# Nanobody variants against a PepSY-like protein

The target was a beta-lactamase-inhibitor-like PepSY-like domain-containing protein.

Target sequence: MKKIILSAAFLAFAGMTAVNASEVKSPVAITVKQDSTTKTPVELKDLPEAVKTTLQSEPVKAWTPTAASLVTNADKTQYYEIEVKKDAETAAIKIGVDGKIIQ

Starting nanobody, numbered sequentially along the chain: QVQLQESGGGLVQAGGSLRLSCAASRSNFIILQENWYRQPPGMQRELVATISSSGDTNYADSVKGRFTISRDRARNTVYLQMNSLKPEDTGVYYCNAFVYIRGERSFDYYWGQGTQVTVSS

In silico complex, binder last:
Amino acid sequence: MKKIILSAAFLAFAGMTAVNASEVKSPVAITVKQDSTTKTPVELKDLPEAVKTTLQSEPVKAWTPTAASLVTNADKTQYYEIEVKKDAETAAIKIGVDGKIIQ
Amino acid sequence: QVQLQESGGGLVQAGGSLRLSCAASRSNFIILQENWYRQPPGMQRELVATISSSGDTNYADSVKGRFTISRDRARNTVYLQMNSLKPEDTGVYYCNAFVYIRGERSFDYYWGQGTQVTVSS
């Protein structure tokens, strides 16, 4: 189940727009804490070399990258989230900008 | 949750041998790599040996030729055979695994609780 992620905005403003009422599963109260984590798509070819090296190495080299995103956390730390597949299994790997796999 | 349980530690004389075991629960996960680490007294934890899902092994220089990592897939257990033990091999030995958990579509590292190895001169 996904949390509703708000970019600092209160959905109270959404009551005046054409899309406001149908997109929110719960009304966003002013007191609801915002998750400011963002994900920006990144082409696989544009990943840092350290990240590409990790993807080609054990323990994950048998898993094929299919998509990538740059994740920026609320505290401004960043990591890459790499969608991968192997046989019928799919998953995401989190890799720091320095190429270290993180949890 | 993945659980790792080490065993086989103990006190041994220099020149002796021990075999450590690491049993992993087998429930809804795939182990991609298994590792042995050790923490000598007053020192940082250090990598000792790795074995990948394909069976590739790697060793710290300090243990090459004396230690052997191996796996019994039927028992879901990884071993560290430690021969020609030296006092500097003393420490707490930890099993560590990098796993894929199917239901979570994610990877994570899991650690055992450690087992003490003491090599007396």

All structures and effects on binding here are a prediction model's presumably sensible guesses, and none was measured.

## Phe107Leu and Tyr109Asp

The CDR3 mutations Phe107Leu and Tyr109Asp together ranked level with the starting design, which remained the running best. Phe107 had lain against the target's Trp63, Val84, Ala91, Ala92 and Ile93. In a shifted pose, leucine kept Trp63 and Ile93 and formed a backbone hydrogen bond with Ala92. Asp109 replaced tyrosine's packing against target Gln103 with a backbone hydrogen bond, while binder Asp108 lost its hydrogen bond to that residue.

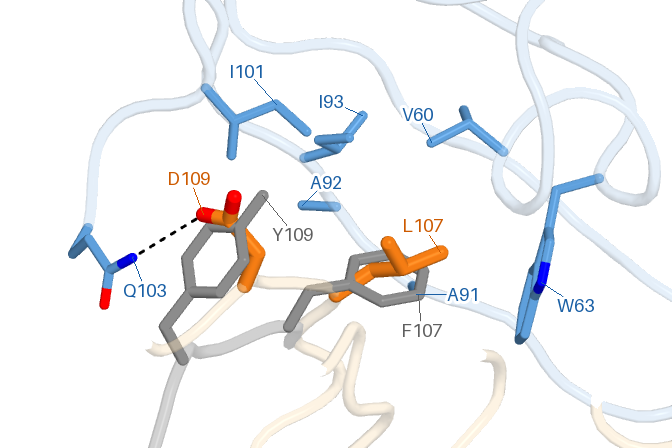
Phe107Leu and Tyr109Asp, with old side chains in gray, new ones in orange, and target residues including Trp63, Ile93 and Gln103 in blue. These views use one predicted model apiece and draw its polar contacts as dashes; the description keeps to bonds found in a majority of the models.

## Ile30Arg and Phe107Leu

Combining Ile30Arg in CDR1 with Phe107Leu gave a variant that scored far above the start and became the running best. Ile30 had made no steady contact, whereas arginine formed a salt bridge with target Glu89. Leu107 nestled against the target's Trp63, Ala91 and Ile93 and paired its backbone with Ala92.

The pose shifted, bringing binder Leu32 onto target Trp63 and binder Tyr109 onto target Ile101, and parting binder Asp56 from the like-charged target Glu58. The smaller leucine may have eased backbone pairing, but neither mutation could be credited separately.

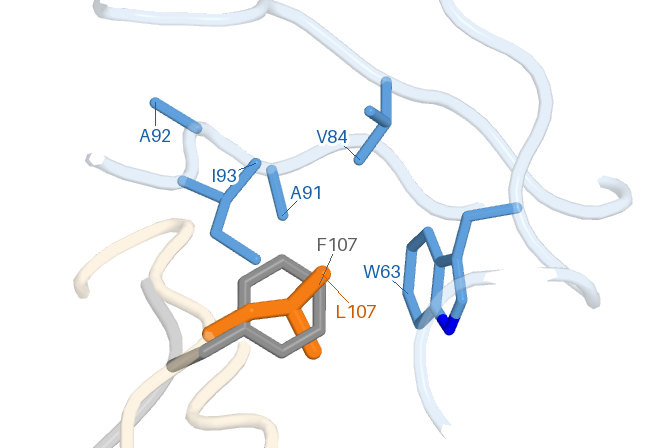
Phe107Leu beside target Trp63, Val84, Ala91, Ala92 and Ile93.

## Asp108Thr and Tyr109Asp

The predicted effect of Asp108Thr with Tyr109Asp was neutral, and the pair was not kept. Thr108 hydrogen-bonded to target Gln103, which aspartate had only rested against. Asp109 stayed on target Ile101 and added a backbone hydrogen bond to Gln103. These gains may have been offset as binder Tyr100 lost its packing with target Glu89, and binder Leu107 with target Ala91.

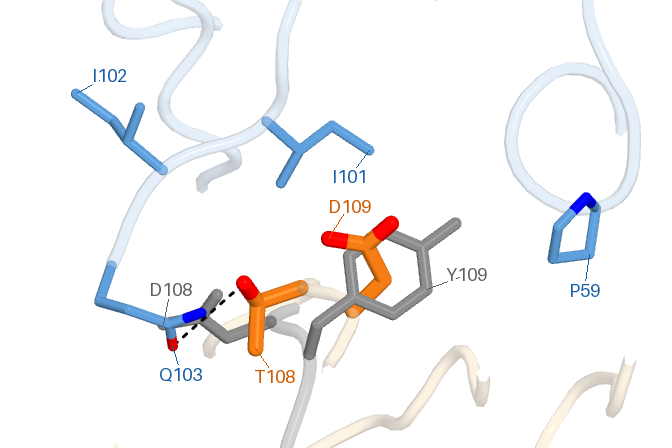
Asp108Thr and Tyr109Asp near target Pro59, Ile101, Ile102 and Gln103.

## Tyr109Asp

Alone, Tyr109Asp underperformed the running best in silico. Aspartate again touched target Ile101 and gained the backbone bond to Gln103, while binder Leu32 moved from target Trp63 to Pro59. A short, charged side chain probably suited the nonpolar isoleucine less than an aromatic ring did. By comparison, Asp108Thr appeared to have compensated in the previous variant.

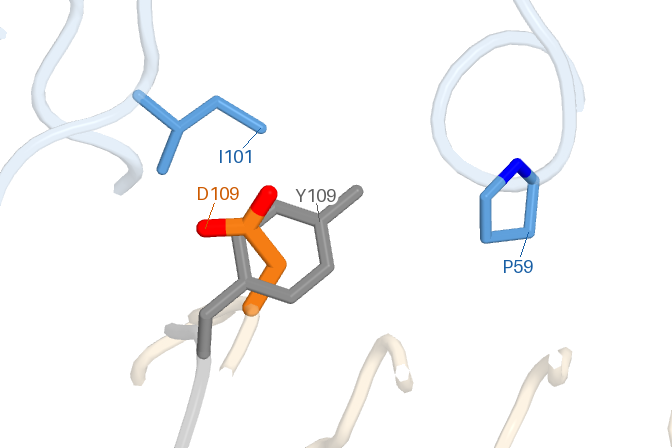
Tyr109Asp with target Pro59 and Ile101.

## Tyr100Leu

Tyr100Leu, in CDR3, ranked lower than the running best. Tyrosine had spanned the target's Trp63, Glu89 and Ala91 and hydrogen-bonded to the backbone of Thr90. Leucine retained only Trp63. Hydrophobicity alone seemed a poor substitute for a long ring with a polar tip able to reach the target strand.

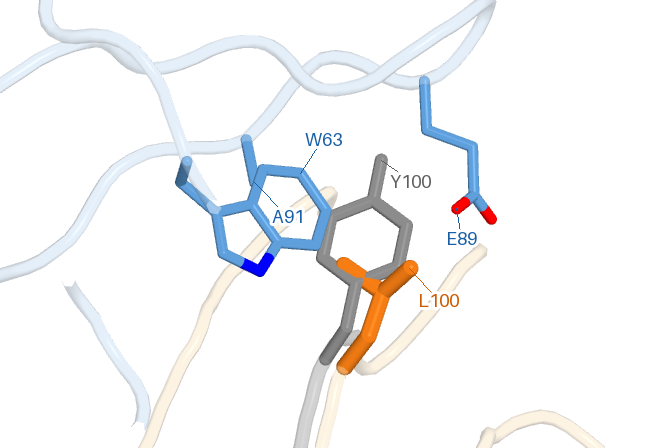
Tyr100Leu near target Trp63, Glu89 and Ala91, with the old binder laid onto the new pose.

## Leu32Glu

With Leu32Glu in CDR1, the ranking was essentially unchanged, so leucine stayed. The residue gave up its nonpolar contact with target Trp63 for a salt bridge with target Lys86. That lysine also ended up near the binder's positive Arg30, so the new attraction may have been cancelled by repulsion and lost packing.

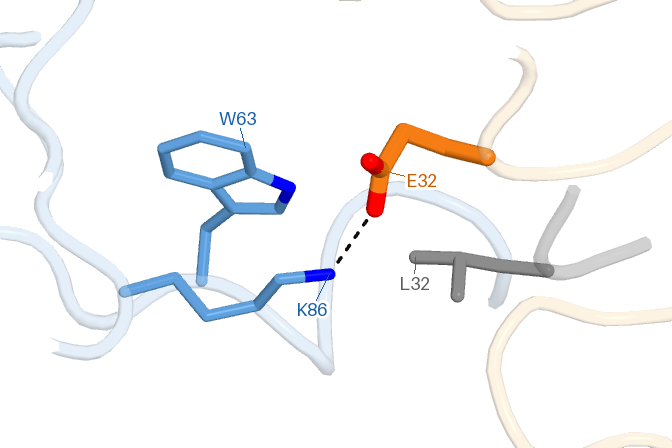
Leu32Glu with target Trp63 and Lys86.

## Asp108Thr

Asp108Thr by itself outperformed the running best in silico and was carried forward with Arg30 and Leu107. Threonine preserved the contact with target Gln103 and added a hydrogen bond to the backbone of target Ile102. No other contacts changed, which suggested that a small, neutral hydroxyl side chain fitted the target's C-terminal end better than a carboxylate.

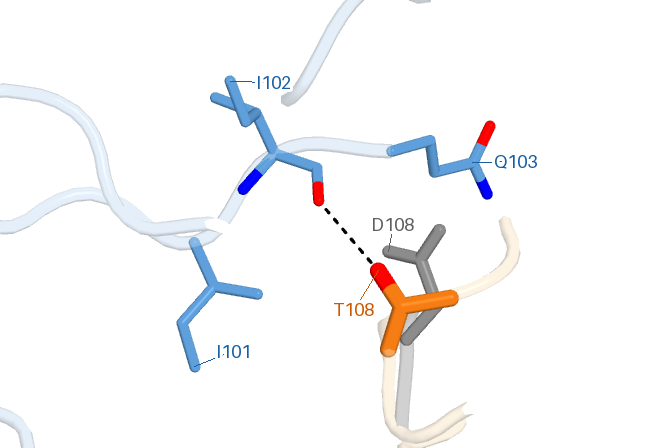
Asp108Thr beside target Ile101, Ile102 and Gln103.

## Glu34Thr and Tyr100Leu

A variant carrying Glu34Thr and Tyr100Leu scored on a par with the new running best and was set aside. CDR1 position 34 had no steady target contact with either side chain. Leu100 only grazed the target's Trp63, Glu89 and Ala91 and lacked tyrosine's bond to Thr90. Binder Arg105 lost its salt bridge to target Glu83, while binder Tyr110 reached target Gln103. The contacts did not explain why leucine was tolerated this time.

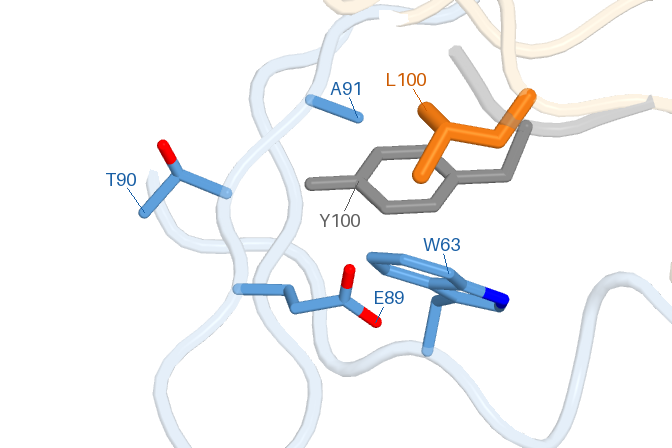
Tyr100Leu with target Trp63, Glu89, Thr90 and Ala91.

## Ser52Asp and Ser54Gly

In CDR2, Ser52Asp and Ser54Gly had no appreciable predicted effect and were not adopted. Neither position engaged the target steadily before or after, so the added charge and flexibility presumably lay outside the interface.

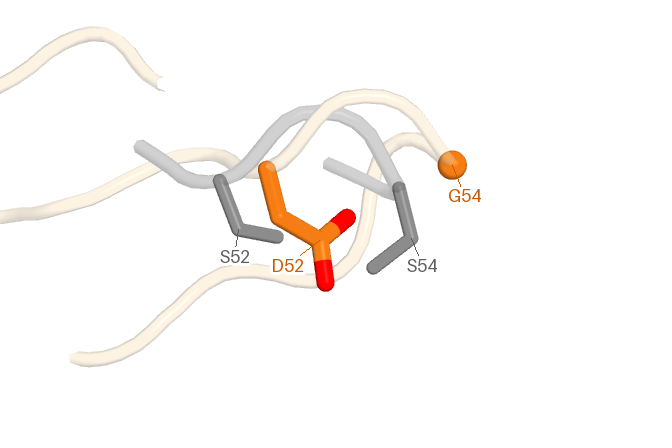
Ser52Asp and Ser54Gly, with no target residue close enough to draw.

## Arg30Thr and Thr108Ser

Arg30Thr with Thr108Ser ranked alongside the running best without replacing it. Thr30 lost the salt bridge to target Glu89, which instead accepted a hydrogen bond from binder Tyr100. Ser108 no longer leaned on target Gln103 but kept the bond to the Ile102 backbone, consistent with the hydroxyl mattering more than threonine's methyl group.

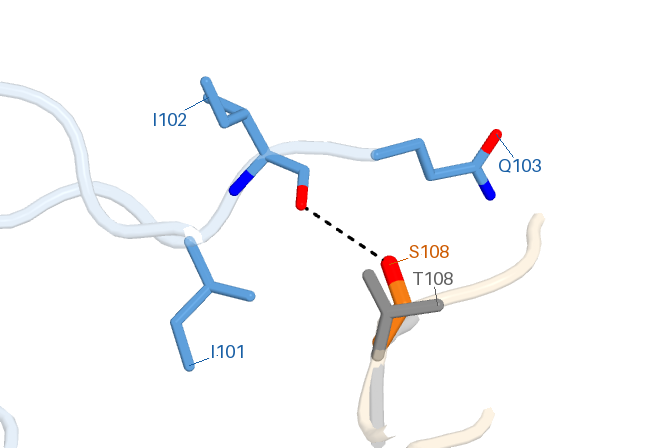
Thr108Ser next to target Ile101, Ile102 and Gln103.

## Arg105Leu and Leu107Trp

The CDR3 pair Arg105Leu and Leu107Trp scored far below the running best. Arg105 had formed a salt bridge with target Glu83, hydrogen-bonded to Thr90 and touched Ala91, and both binder residues had paired with the backbone of target Ala92. The variant could not be placed reliably, so its contacts were unknown. Losing arginine's polar interactions, crowding the Leu107 site with tryptophan, or both could have been responsible.

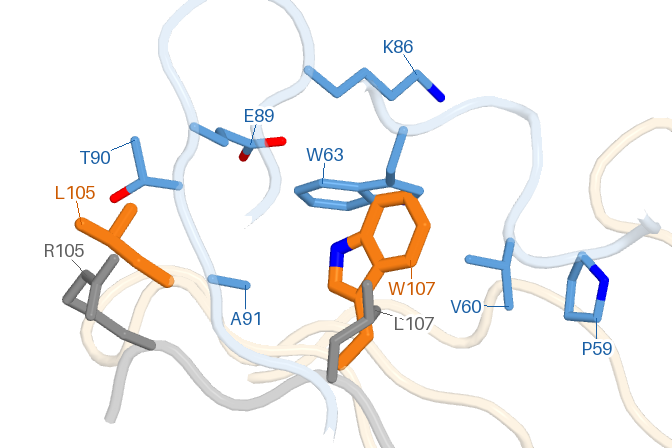
Arg105Leu and Leu107Trp laid onto the earlier design's pose, near target residues including Trp63, Glu89, Thr90 and Ala91.

## Glu104Thr

Glu104Thr left the ranking about where it was and was not retained. This CDR3 position made no lasting target contact in either form. Binder Tyr100 lost its packing with target Glu89 and binder Arg105 its salt bridge with target Glu83, suggesting that neither contact was indispensable.

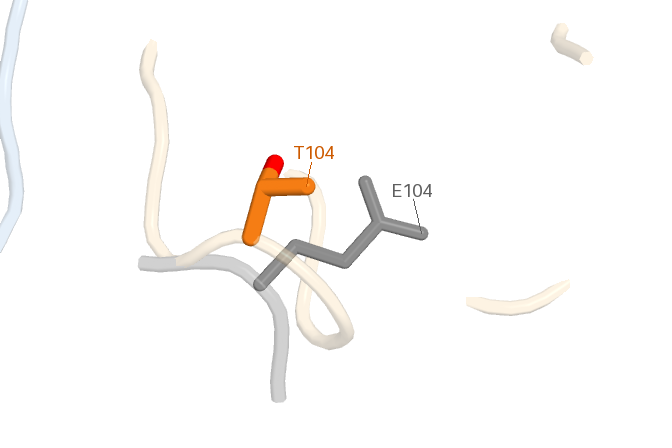
Glu104Thr, with no target residue within drawing distance.

## Tyr100Asn

For Tyr100Asn, the predicted effect was strongly negative. Asparagine hydrogen-bonded to target Glu89 but gave up the ring's packing, including that with Trp63 and Ala91, and the bond to the Thr90 backbone. Binder Arg105 also lost target Glu83. Set beside the milder leucine results, this suggested that nonpolar bulk mattered here and that a polar contact could not replace it.

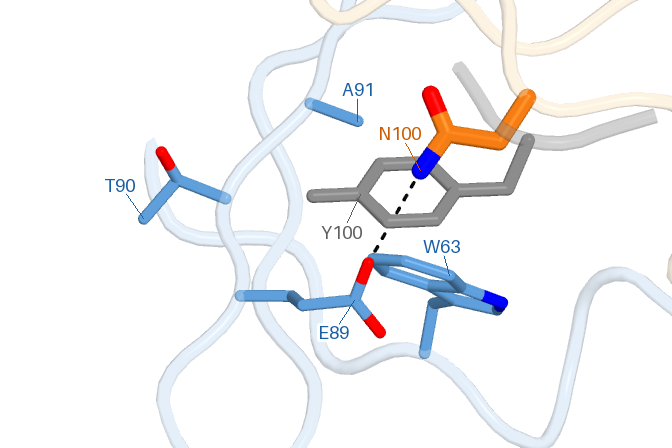
Tyr100Asn among target Trp63, Glu89, Thr90 and Ala91.

## Arg30His and Thr108Gln

Together, Arg30His and Thr108Gln underperformed the running best in silico. Histidine made no steady contact, and binder Tyr100 again bonded to target Glu89. Gln108 touched target Gln103 but missed the Ile102 backbone. Since the Thr30 and Ser108 variant had tolerated losing the same salt bridge, the longer glutamine was the likelier cause, though it was not tested alone.

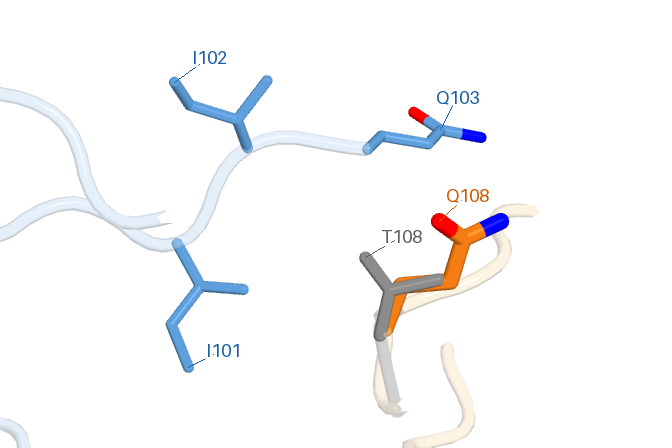
Thr108Gln beside target Ile101, Ile102 and Gln103.

## Leu32Tyr

The Leu32Tyr variant ranked lower than the running best. Tyrosine kept leucine's contact with target Trp63 and extended to Lys86, and binder Phe98 gained target Ile101. However, binder Leu107 lost its backbone hydrogen bond with target Ala92. The larger CDR1 ring may have gained surface at the expense of CDR3's alignment with the strand.

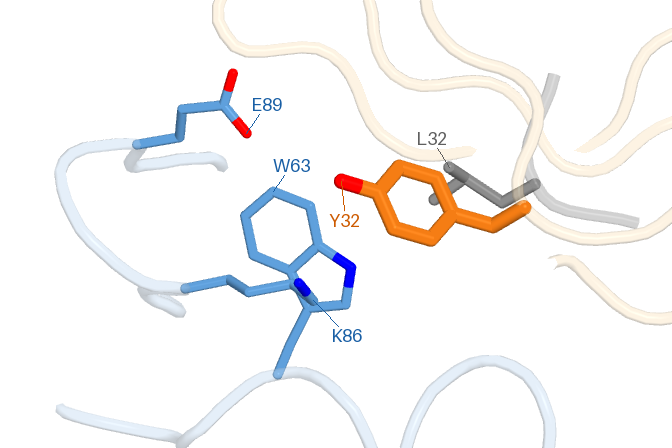
Leu32Tyr with target Trp63, Lys86 and Glu89.

## Asp56Ile

Asp56Ile scored about the same as the running best, which stood. This CDR2 position had been near target Glu58 in the starting pose, but now neither aspartate nor isoleucine made steady contact. There was presumably no repulsion left to relieve.

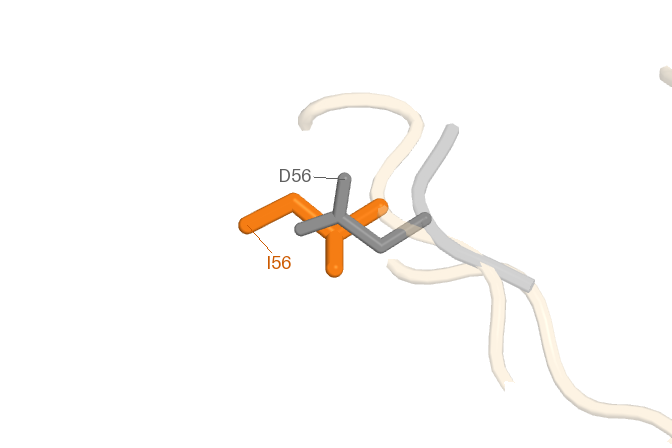
Asp56Ile, with no target residue near enough to show.

## Gln33Arg and Tyr100Leu

Pairing Gln33Arg with Tyr100Leu had a negative predicted effect. In CDR1, Arg33 rested on target Pro59 as glutamine had. Leu100 made only glancing contact with the target's Trp63, Glu89 and Ala91 and lost the Thr90 bond, and binder Arg105 parted from target Glu83. Losing tyrosine was the likelier cause, given the earlier result for Tyr100Leu alone.

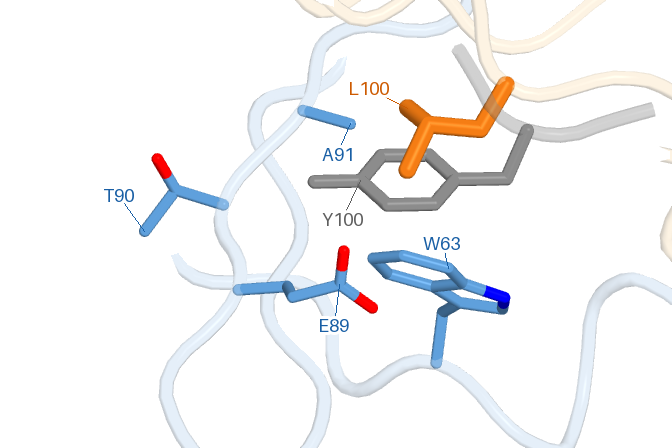
Tyr100Leu alongside target Trp63, Glu89, Thr90 and Ala91.

## Arg30Thr

On its own, Arg30Thr ranked level with the running best, and arginine was retained. The salt bridge to target Glu89 disappeared, and binder Tyr100 hydrogen-bonded to that glutamate, perhaps compensating. Binder Tyr109 gained target Pro59, while binder Leu107 lost target Ala91. The salt bridge thus looked dispensable, which hinted that the earlier large gain owed more to Phe107Leu or to removing Ile30.

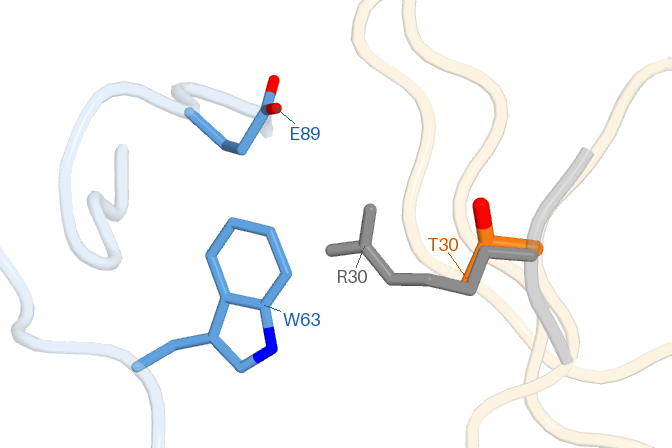
Arg30Thr near target Trp63 and Glu89.

## Ile30Arg, Phe107Leu and Asp108Thr

The overall best design carried these three mutations. It ranked far higher than the start, and its interface was predicted with confidence.

Final sequence: QVQLQESGGGLVQAGGSLRLSCAASRSNFRILQENWYRQPPGMQRELVATISSSGDTNYADSVKGRFTISRDRARNTVYLQMNSLKPEDTGVYYCNAFVYIRGERSLTYYWGQGTQVTVSS

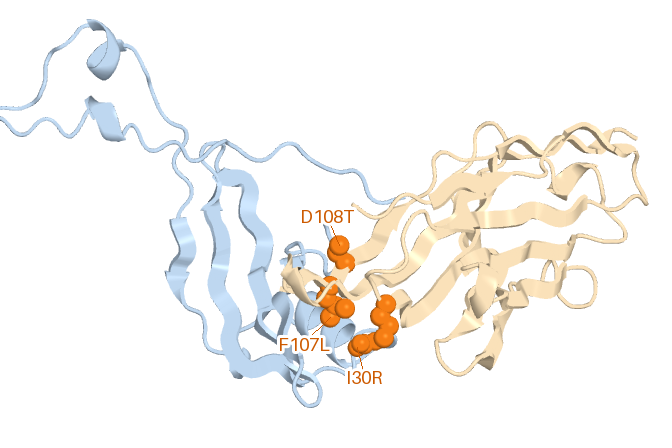
The whole final complex, with the target in pale blue, the binder in pale orange and the side chains that differ from the start as orange spheres.

## What the predictions favored for this target

The predictions favored an interface carried by CDR3, with binder positions 105 and 107 pairing with the target backbone at Ala92. Position 100 was best served by tyrosine, whose ring covered target Trp63 and Ala91 while it bonded to the Thr90 backbone. The best design had a medium-sized hydrophobic leucine at 107 and an arginine at 105 reaching target Glu83 and Thr90, though neither position was varied alone.

At the target's C-terminal end, the predictions preferred a small hydroxyl side chain at binder position 108, bonded to the Ile102 backbone, and tyrosine over aspartate at 109. Binder Phe98, never mutated, covered target Pro59 and Val60. In CDR1, position 30 accepted arginine or threonine and position 32 leucine or glutamate, while changes at the noncontacting positions 52, 54, 56 and 104 made little difference.

The changes to avoid were a small polar residue at 100 and the Leu105 and Trp107 combination. Smaller predicted penalties came with tyrosine at 32, the His30 and Gln108 pair and, as single mutations, leucine at 100 or aspartate at 109.